# Fitting an antibody to a charged surface on an aldehyde-activating protein

A surface that mixes charged groups with small side chains and exposed backbone poses a chemical problem. A binder must replace the water around the polar atoms while fitting closely against residues that offer little to grip. Here that surface belongs to an aldehyde-activating protein from Rhodobacterales, and the binder is an antibody Fv. Structures and outcomes alike come from a computer model's assessment of the interface, with nothing measured in the laboratory.

Target sequence: MITLTGACLCGAVTFTHAAPEKLVRCNCAACRRYGALWAHGPLDAIRIRADGPLIRYTRADLDGPEDGGLVFVSCATCGVTTHWEPATPQGDAPYMAVNGALGEPDVQAALPLRHFDGAESWTFTD

Starting design: VH: QVQLQQSGPEDVKPGASVKISCKASGYDFTSDKYDINWVKQSPGKGLEWLAHIASSGNILYNPSLKSRATLTVDKSSSTVYLELRSLTSEDSSVYYCARENLKGKMFAMDYWGQGTTVTVSS VL: DIVMTQTPSSLPVSLGDQASISCRSSQSLFFENIGNRLEWYLQKPGQSPKLLIYKASNRFSGVPDRFSGSGSGTDFTLKISRVEAEDLGIYYCFQSLYLPETFGAGTKLELK

Predicted structure:
Amino acid sequence: MITLTGACLCGAVTFTHAAPEKLVRCNCAACRRYGALWAHGPLDAIRIRADGPLIRYTRADLDGPEDGGLVFVSCATCGVTTHWEPATPQGDAPYMAVNGALGEPDVQAALPLRHFDGAESWTFTD
Amino acid sequence: QVQLQQSGPEDVKPGASVKISCKASGYDFTSDKYDINWVKQSPGKGLEWLAHIASSGNILYNPSLKSRATLTVDKSSSTVYLELRSLTSEDSSVYYCARENLKGKMFAMDYWGQGTTVTVSS
Amino acid sequence: DIVMTQTPSSLPVSLGDQASISCRSSQSLFFENIGNRLEWYLQKPGQSPKLLIYKASNRFSGVPDRFSGSGSGTDFTLKISRVEAEDLGIYYCFQSLYLPETFGAGTKLELK
Repeated sequence: MITLTGACLCGAVTFTHAAPEKLVRCNCAACRRYGALWAHGPLDAIRIRADGPLIRYTRADLDGPEDGGLVFVSCATCGVTTHWEPATPQGDAPYMAVNGALGEPDVQAALPLRHFDGAESWTFTD
Repeated sequence: QVQLQQSGPEDVKPGASVKISCKASGYDFTSDKYDINWVKQSPGKGLEWLAHIASSGNILYNPSLKSRATLTVDKSSSTVYLELRSLTSEDSSVYYCARENLKGKMFAMDYWGQGTTVTVSS
Repeated sequence: DIVMTQTPSSLPVSLGDQASISCRSSQSLFFENIGNRLEWYLQKPGQSPKLLIYKASNRFSGVPDRFSGSGSGTDFTLKISRVEAEDLGIYYCFQSLYLPETFGAGTKLELK
């Protein structure tokens, strides 16, 4: 089992993902601006530790809940986006994602990288 | 002064369930600066990390528990509960709760409860 | 799971001796901007574990300066410059970088 651990630049916000399967580069408006490599997983497989304030952004720039009411979470001290989570977790296995670009380089290299067309087709392109 | 007061010893039979309490005092239990971990100590295996609960309510379990454990929180009484189900003799151990301090990026278990002895006997 | 190997398993000492305990992890515990996620705990007879050292080398509040932690990456050491009777017990190292988080098997510091 591969574990993906990462942190924002100042170290105040850290994560550990116990069971990452892949990294996803999404080209949608939000994801390309954050520059993230998402490692998705259930909430109960991901530990977040934070010492300091967080910026929480809900996609108020959309007409309706296209991204399902996700909250993008960033360190308020250094500005780095560490993860997103559902605004209201629902169901038995609610999902989130951590930004794998913040992880160890050798762990990043060991995970498959997939490209997702979130801007148009909503399908993987590779 | 920070204290984690745990419930008393439990003597149970195989297959039973047990629910251990851990009552926090001397700090702001609801603060996002402190989490709770559970640690098991068995004679011959030493210490084993079992589970973590964040102030947000997010919970992680060691896979060794095999889905037999449930953590719950009563914020009004500043108490965390660990329920263990389907007990076997291998669950006979001392169970500790411990506070994880997030301030200053310490991220370490700075205060521990007194431990709860669980004995599972046929 | 990350394996934490402590040596020795038992360390007989006389009071006043210098003591040294080793902990080696199967993977590096260093991560940029987090530091070394290695902790030392002492469990005295009949008591709960207590935090001694966090981030490999930082003494927790109230821990005497005769305790020092050192090392980085995979190899870590806890030293006691002059052992006192209150230092006897079992020392555990613990890694908090990877899930599941794991302890070493312990080192018993005991009188000869």

Antibody residues are labelled heavy or light and numbered sequentially along each chain. In the starting model, heavy Glu100 and light Glu101 form salt bridges with target Arg47 and Arg49. Around them, the complementarity-determining regions (CDRs) reach the neighbouring strands and loops. Each trial is compared with the parent sequence, meaning the best design up to that point.

## CDR-H3 and the light-chain loops

In trial 1, heavy K105R with light E32S leaves predicted affinity about the same. Like the lysine before it, heavy Arg105 in CDR-H3 hydrogen-bonds to the backbone of target Cys10, lies against Gly11 and Ala12, and bonds through its own backbone to target Asp51. It adds packing against that aspartate, and light Asn33 gains a hydrogen bond to the backbone of target Cys8. Light position 32 has no stable partner before or after. The extra contacts bring no evident benefit, and neither mutation is kept.

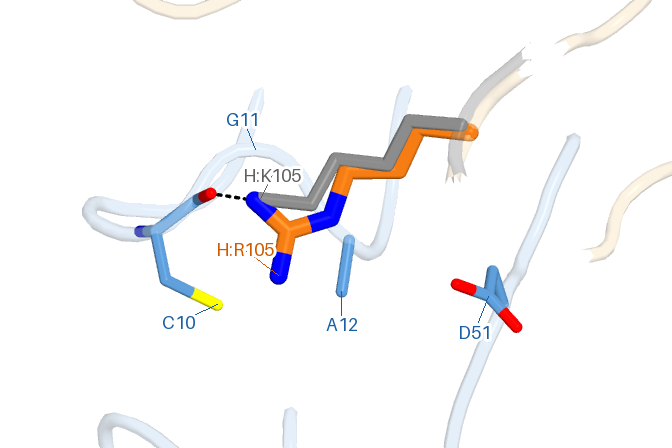
Heavy K105R is shown with the old side chain in gray, the new one in orange, and target Cys10, Gly11, Ala12 and Asp51 in blue. Each close-up shows one of several predicted models, with close polar atoms joined by dashes; the text follows the consensus of the predictions, so the two can differ.

Trial 2 combines heavy D32I with light F31Y and is predicted to diminish binding greatly. Heavy Asp32 in CDR-H1 only grazes target Ala50, whereas light Phe31 in CDR-L1 covers target Thr5, Gly6, Ala7, Gly103 and Glu104. An added hydroxyl could crowd this patch, but the variant cannot be placed reliably, and either mutation may be responsible. Both are discarded.

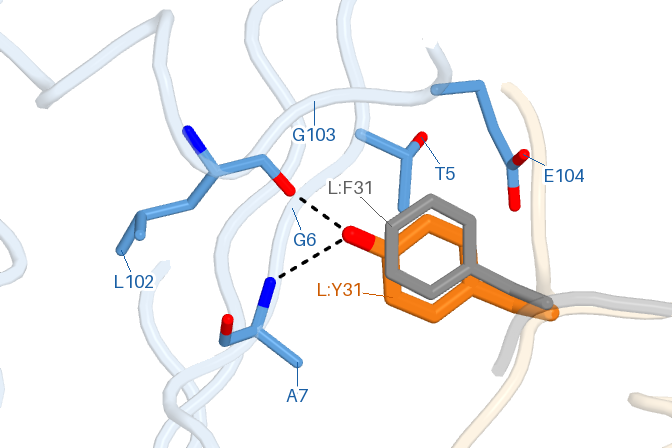
Light F31Y is shown with target Thr5, Gly6, Ala7, Gly103 and Glu104.

With heavy F107L and light Y98S, trial 3 ranks far lower. In the parent sequence, which is retained, heavy Phe107 rests against target Arg49 and Asp51, and light Tyr98 against target Thr3. Aromatic rings offer broad packing surfaces and can interact favorably with arginine. Their loss is a plausible cause, although the new complex is too uncertain to confirm it.

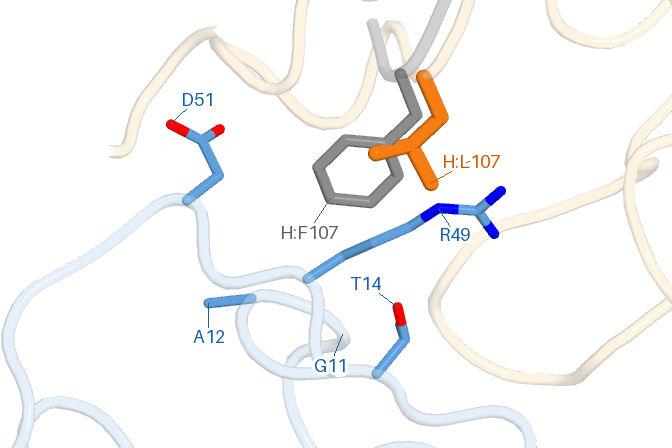
Heavy F107L is shown with target Gly11, Ala12, Thr14, Arg49 and Asp51.

## CDR-L3 and the target's threonines

Trial 4 makes the single mutation light L99I, and predicted affinity falls. Light Leu99 fits against target Thr16 and Ala18. Isoleucine is the same size but branches closer to the backbone, so shape probably matters here. No dependable model of the new contacts emerges, and leucine stays.

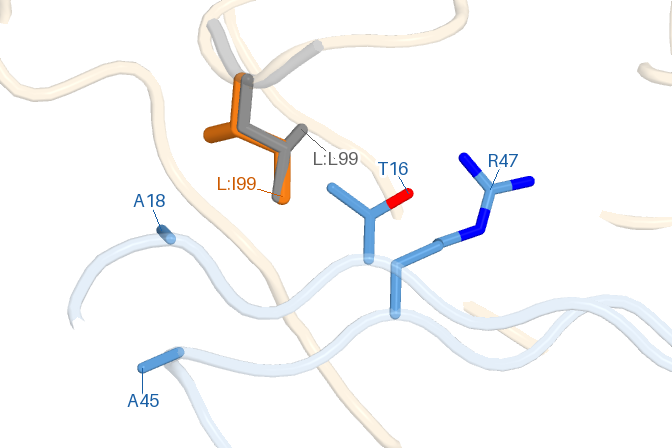
Light L99I is shown with target Thr16, Ala18, Ala45 and Arg47.

In trial 5, light L97W/Y98E is predicted to be tolerated, with no clear gain. Light Trp97 keeps the leucine's packing and backbone hydrogen bond to target Thr5 and adds a backbone bond to target Thr16. Light Glu98 takes over the tyrosine's contact with target Thr3. Meanwhile, target Arg49 loses its contact with heavy Leu102 and has the like-charged light Arg37 nearby. These effects may cancel, and the pair is not adopted.

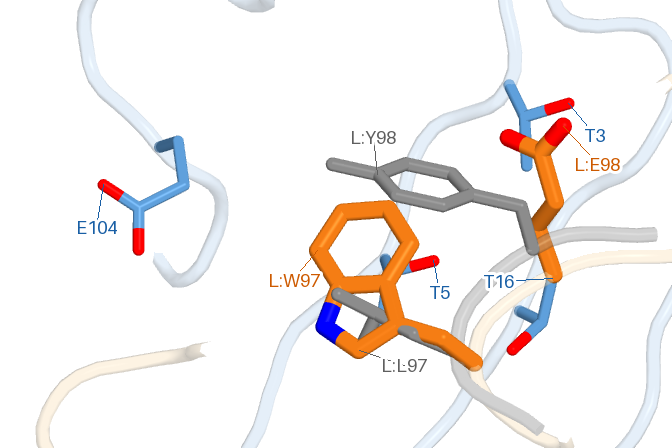
Light L97W/Y98E is shown with target Thr3, Thr5, Thr16 and Glu104.

## The target's Cys10 loop

Trial 6 pairs heavy K105R with light I34V, and predicted affinity rises. Heavy Arg105 preserves the lysine's contacts and adds packing against target Cys10 and Asp51. Its broad, positive guanidinium group is chemically suited to backbone carbonyls and a nearby acid. Light Val34 touches target Thr14, as the larger isoleucine does. The contrast with trial 1 suggests that the accompanying mutation matters, but neither change is tested alone. Both enter the parent sequence.

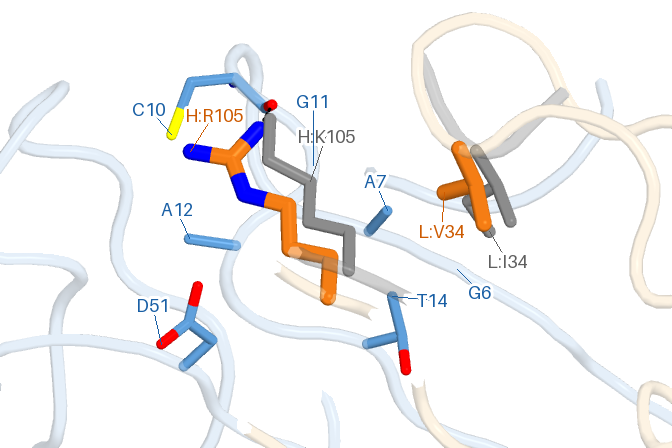
Heavy K105R and light I34V are shown with target Cys10, Gly11, Ala12, Thr14 and Asp51.

Heavy R105H/F107A, in trial 7, is predicted to diminish binding. Heavy His105 retains the contact with target Ala12 and the backbone bond to target Asp51, but no longer reaches target Cys10 or Gly11. Heavy Ala107 merely brushes target Arg49, where phenylalanine spans target Arg49, Ala50 and Asp51. Heavy Leu60 also loses contact with target Ile46. The shorter side chains probably leave this region underfilled, and the pair is rejected.

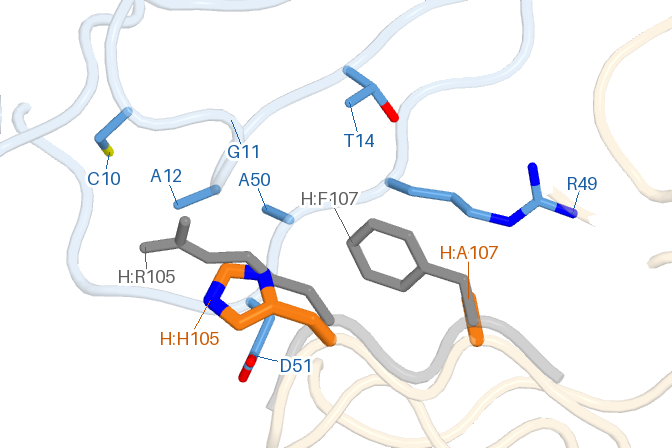
Heavy R105H/F107A is shown with target Cys10, Gly11, Ala12, Arg49, Ala50 and Asp51.

## The CDR-H2 and CDR-L1 flanks

Trial 8 introduces heavy L60H and ranks about level with the parent sequence. Heavy Leu60 in CDR-H2 lies along target Asp44 through Arg47. Histidine keeps most of that packing and hydrogen-bonds to the backbone of target Leu43 and Ile46. However, heavy Asn58 loses its hold on target Leu43, and heavy Asp35 loses a salt bridge to target Arg47. The exchange appears even, and leucine is retained.

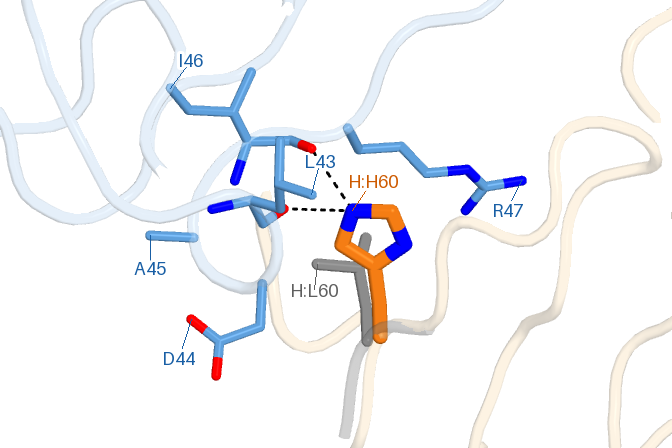
Heavy L60H is shown with target Leu43, Asp44, Ala45, Ile46 and Arg47.

In trial 9, light E32S alone is predicted to boost binding. Light Glu32 makes only marginal contact with target Glu104, whereas serine hydrogen-bonds to it. Replacing a like charge with a hydrogen-bond donor probably outweighs the packing that heavy Leu60 loses at target Ala45 and Ile46. The same serine finds no steady partner in trial 1, so its benefit seems to depend on the surrounding sequence. The mutation is carried forward.

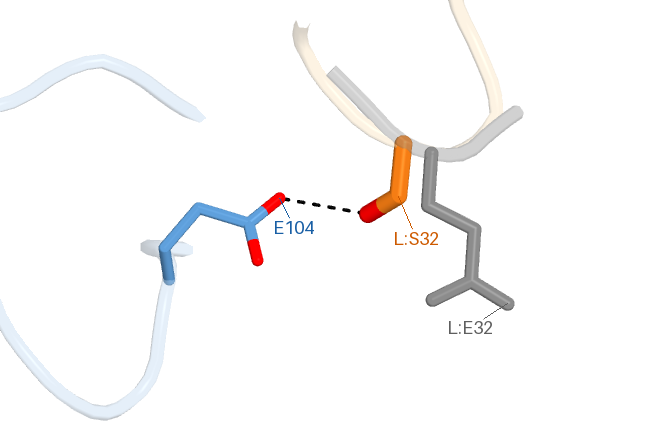
Light E32S is shown with target Glu104.

Trial 10 combines heavy K103E with light F31L, and predicted affinity increases greatly. Light Leu31 keeps the ring's contacts with target Thr5, Gly6 and Glu104 while exchanging target Ala7 for Thr14. Heavy position 103 only skims target Asp51 with either charge. Elsewhere, heavy Leu60 packs against target Ile46 again and light Asn33 against target Leu9, while heavy Asn58 loses its hydrogen bond to the backbone of target Leu43. Leucine may fit these small strand residues better than a rigid ring, but the contacts do not fully explain so large a gain, and the charge reversal may contribute. Both mutations join the parent sequence.

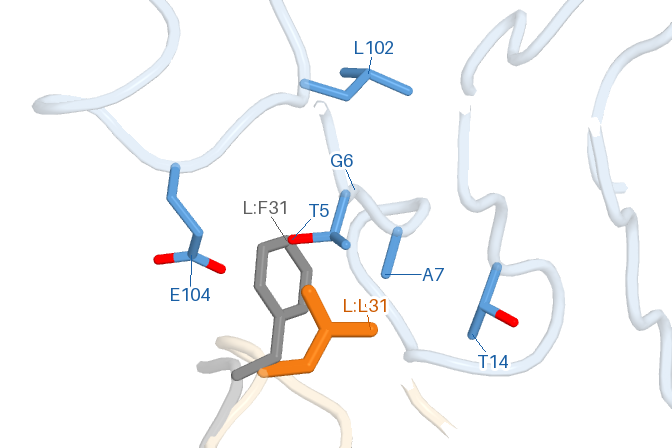
Light F31L is shown with target Thr5, Gly6, Ala7, Thr14 and Glu104.

## Around target Arg47, Arg49 and Asp51

Heavy N37H with light L99K, in trial 11, is predicted to be severely damaging. In the parent sequence, heavy Asn37 lies just within reach of target Arg47, and light Leu99 contacts target Thr16, Ala18 and Arg47. Lysine would bring a positive charge near that arginine, and histidine could crowd it. Without a trustworthy model of the variant, both explanations remain tentative. Neither mutation is kept.

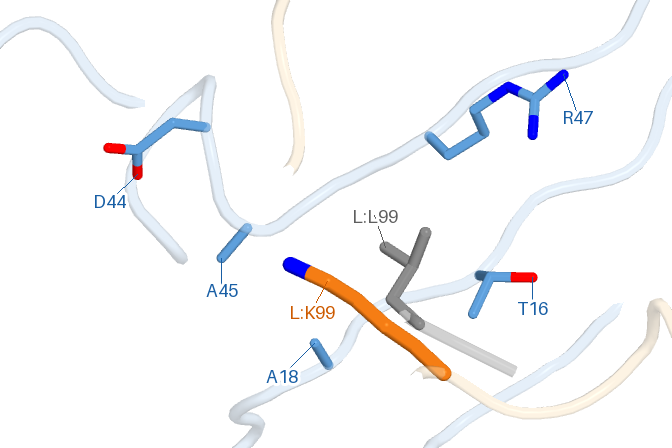
Light L99K is shown with target Thr16, Ala18, Asp44, Ala45 and Arg47.

Trial 12, heavy R105W with light L97N, ranks far lower. By this stage, heavy Arg105 forms a salt bridge with target Asp51 as well as holding the target's Cys10 loop. Light Leu97 rests on target Thr5 and makes a backbone hydrogen bond to target Thr16. Tryptophan cannot supply the charge, and asparagine offers less nonpolar surface. Either could account for the decline, but the new binding geometry is unresolved. The parent sequence stands.

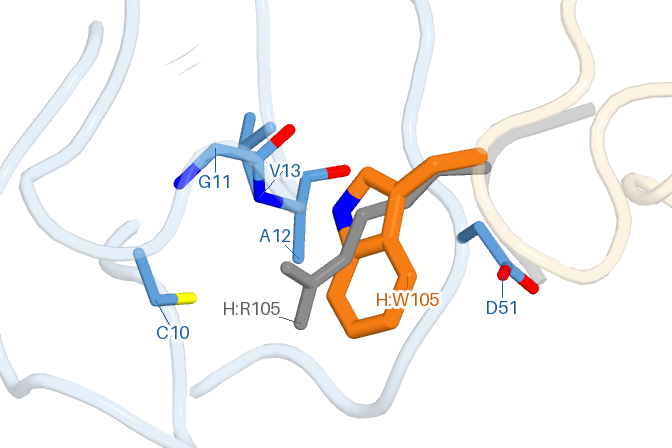
Heavy R105W is shown with target Cys10, Gly11, Ala12, Val13 and Asp51.

In trial 13, heavy D35A with light S96A makes predicted affinity fall steeply. Heavy Asp35 forms a salt bridge with target Arg47, and the backbone of light Ser96 hydrogen-bonds to target Arg49. Neither alanine keeps a stable contact, and target Arg47 also loses its bonds to heavy His52 and heavy Glu100. Since alanine has the same backbone atoms as serine, the losses suggest a wider shift in the polar network. The pair is discarded.

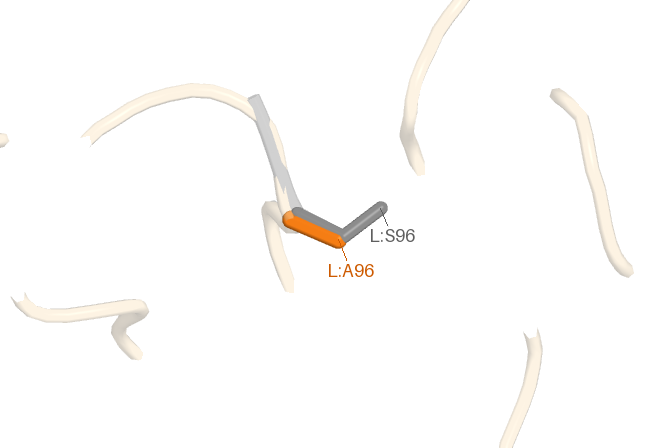
Light S96A is shown with the old binder superimposed on the new pose and no target residue close enough to draw.

## Nonpolar side chains of the heavy loops

Trial 14 makes heavy M106L, with essentially no change in predicted affinity. Neither side chain at this CDR-H3 position engages the target consistently, which probably explains the tolerance. Heavy Leu102 gains contact with target Arg49 to no apparent advantage, and methionine stays.

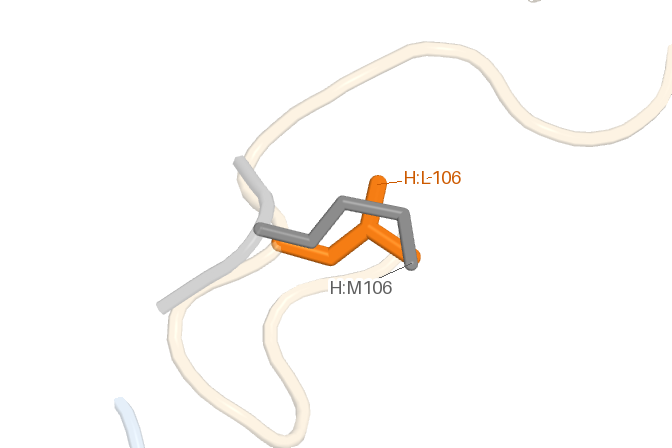
Heavy M106L is shown with no target residue near enough to draw.

With heavy F107M and light N33Y in trial 15, predicted affinity decreases sharply. Heavy Met107 still touches target Arg49 and Ala50 but lacks the ring's contact with target Asp51. Light Tyr33 keeps the packing against target Leu9 but loses the asparagine's hydrogen bond to its backbone. Either loss could matter, and both mutations are rejected.

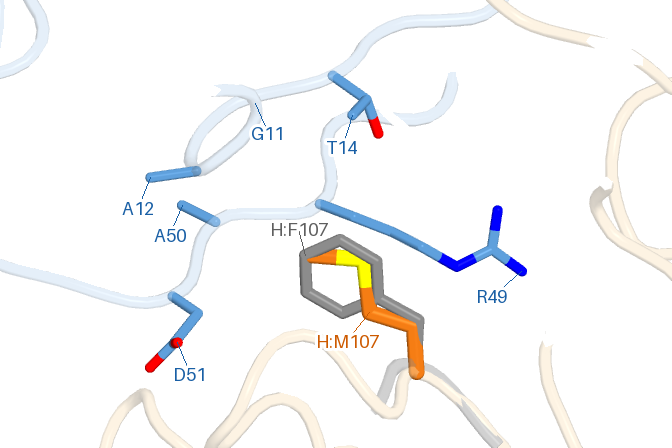
Heavy F107M is shown with target Gly11, Ala12, Thr14, Arg49, Ala50 and Asp51.

Trial 16 introduces heavy L60A and ranks lower. Alanine gives up the leucine's contacts with target Asp44, Ile46 and Arg47. Heavy Asn58 also parts from target Leu43, although heavy Leu102 gains contact with target Arg49. Since histidine is tolerated in trial 8, heavy position 60 seems to need enough bulk to reach the target more than it needs pure hydrocarbon. Leucine is retained.

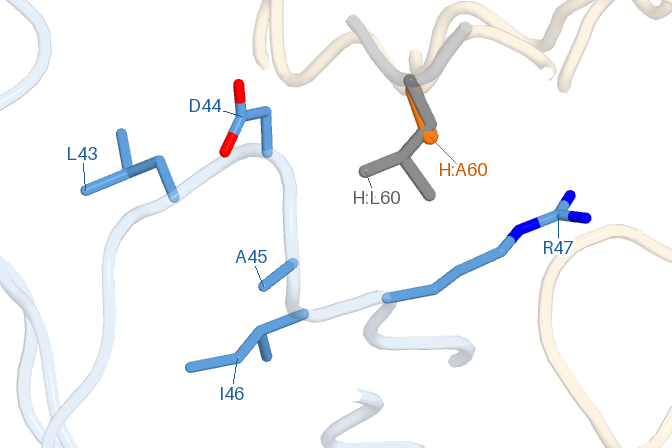
Heavy L60A is shown with target Leu43, Asp44, Ala45, Ile46 and Arg47.

## The interface as a whole

The best design is the one from trial 10, carrying heavy K103E/K105R and light F31L/E32S/I34V. It ranks far higher than the starting design, and its interface is predicted with confidence.

Final design: VH: QVQLQQSGPEDVKPGASVKISCKASGYDFTSDKYDINWVKQSPGKGLEWLAHIASSGNILYNPSLKSRATLTVDKSSSTVYLELRSLTSEDSSVYYCARENLEGRMFAMDYWGQGTTVTVSS VL: DIVMTQTPSSLPVSLGDQASISCRSSQSLFLSNVGNRLEWYLQKPGQSPKLLIYKASNRFSGVPDRFSGSGSGTDFTLKISRVEAEDLGIYYCFQSLYLPETFGAGTKLELK

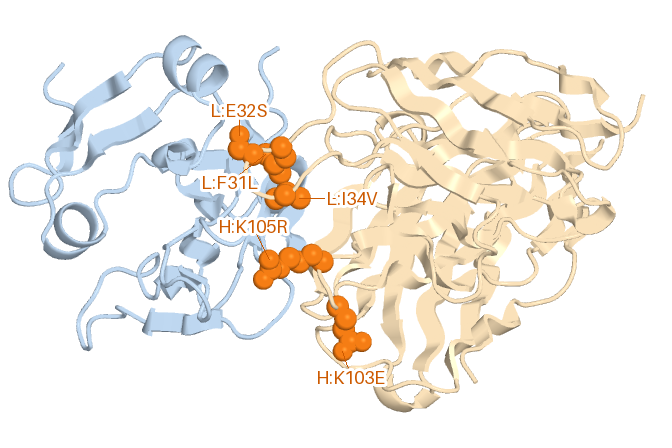
The whole final complex is shown with the target in pale blue, the binder in pale orange, and side chains that differ from the start as orange spheres.

The predictions favor a binder that meets target Arg47 and Arg49 with acids at heavy 35, heavy 100 and light 101, supported by hydrogen bonds from heavy His52 and the backbone of light Ser96. The two glutamates are never mutated, so their role is inferred from contacts alone. Beside this network, the favored residues are arginine at heavy 105, linking the target's Cys10 loop and Asp51, and phenylalanine at heavy 107. Every replacement of that ring ranks lower, though always alongside another mutation.

On the flanks, the predictions favor leucine at light 99, a side chain with the reach of leucine or histidine at heavy 60, and small polar residues at light 32 and 33 to bond with target Glu104 and the backbone of target Leu9. Leucine at light 31, valine at light 34 and glutamate at heavy 103 each belong to a favorable pair of mutations.

The clearest changes to avoid are isoleucine at light 99 and alanine at heavy 60. Paired mutations also argue against tyrosine at light 31 or 33, a ring at heavy 105, and adding positive charge or removing polar partners around the target's arginines.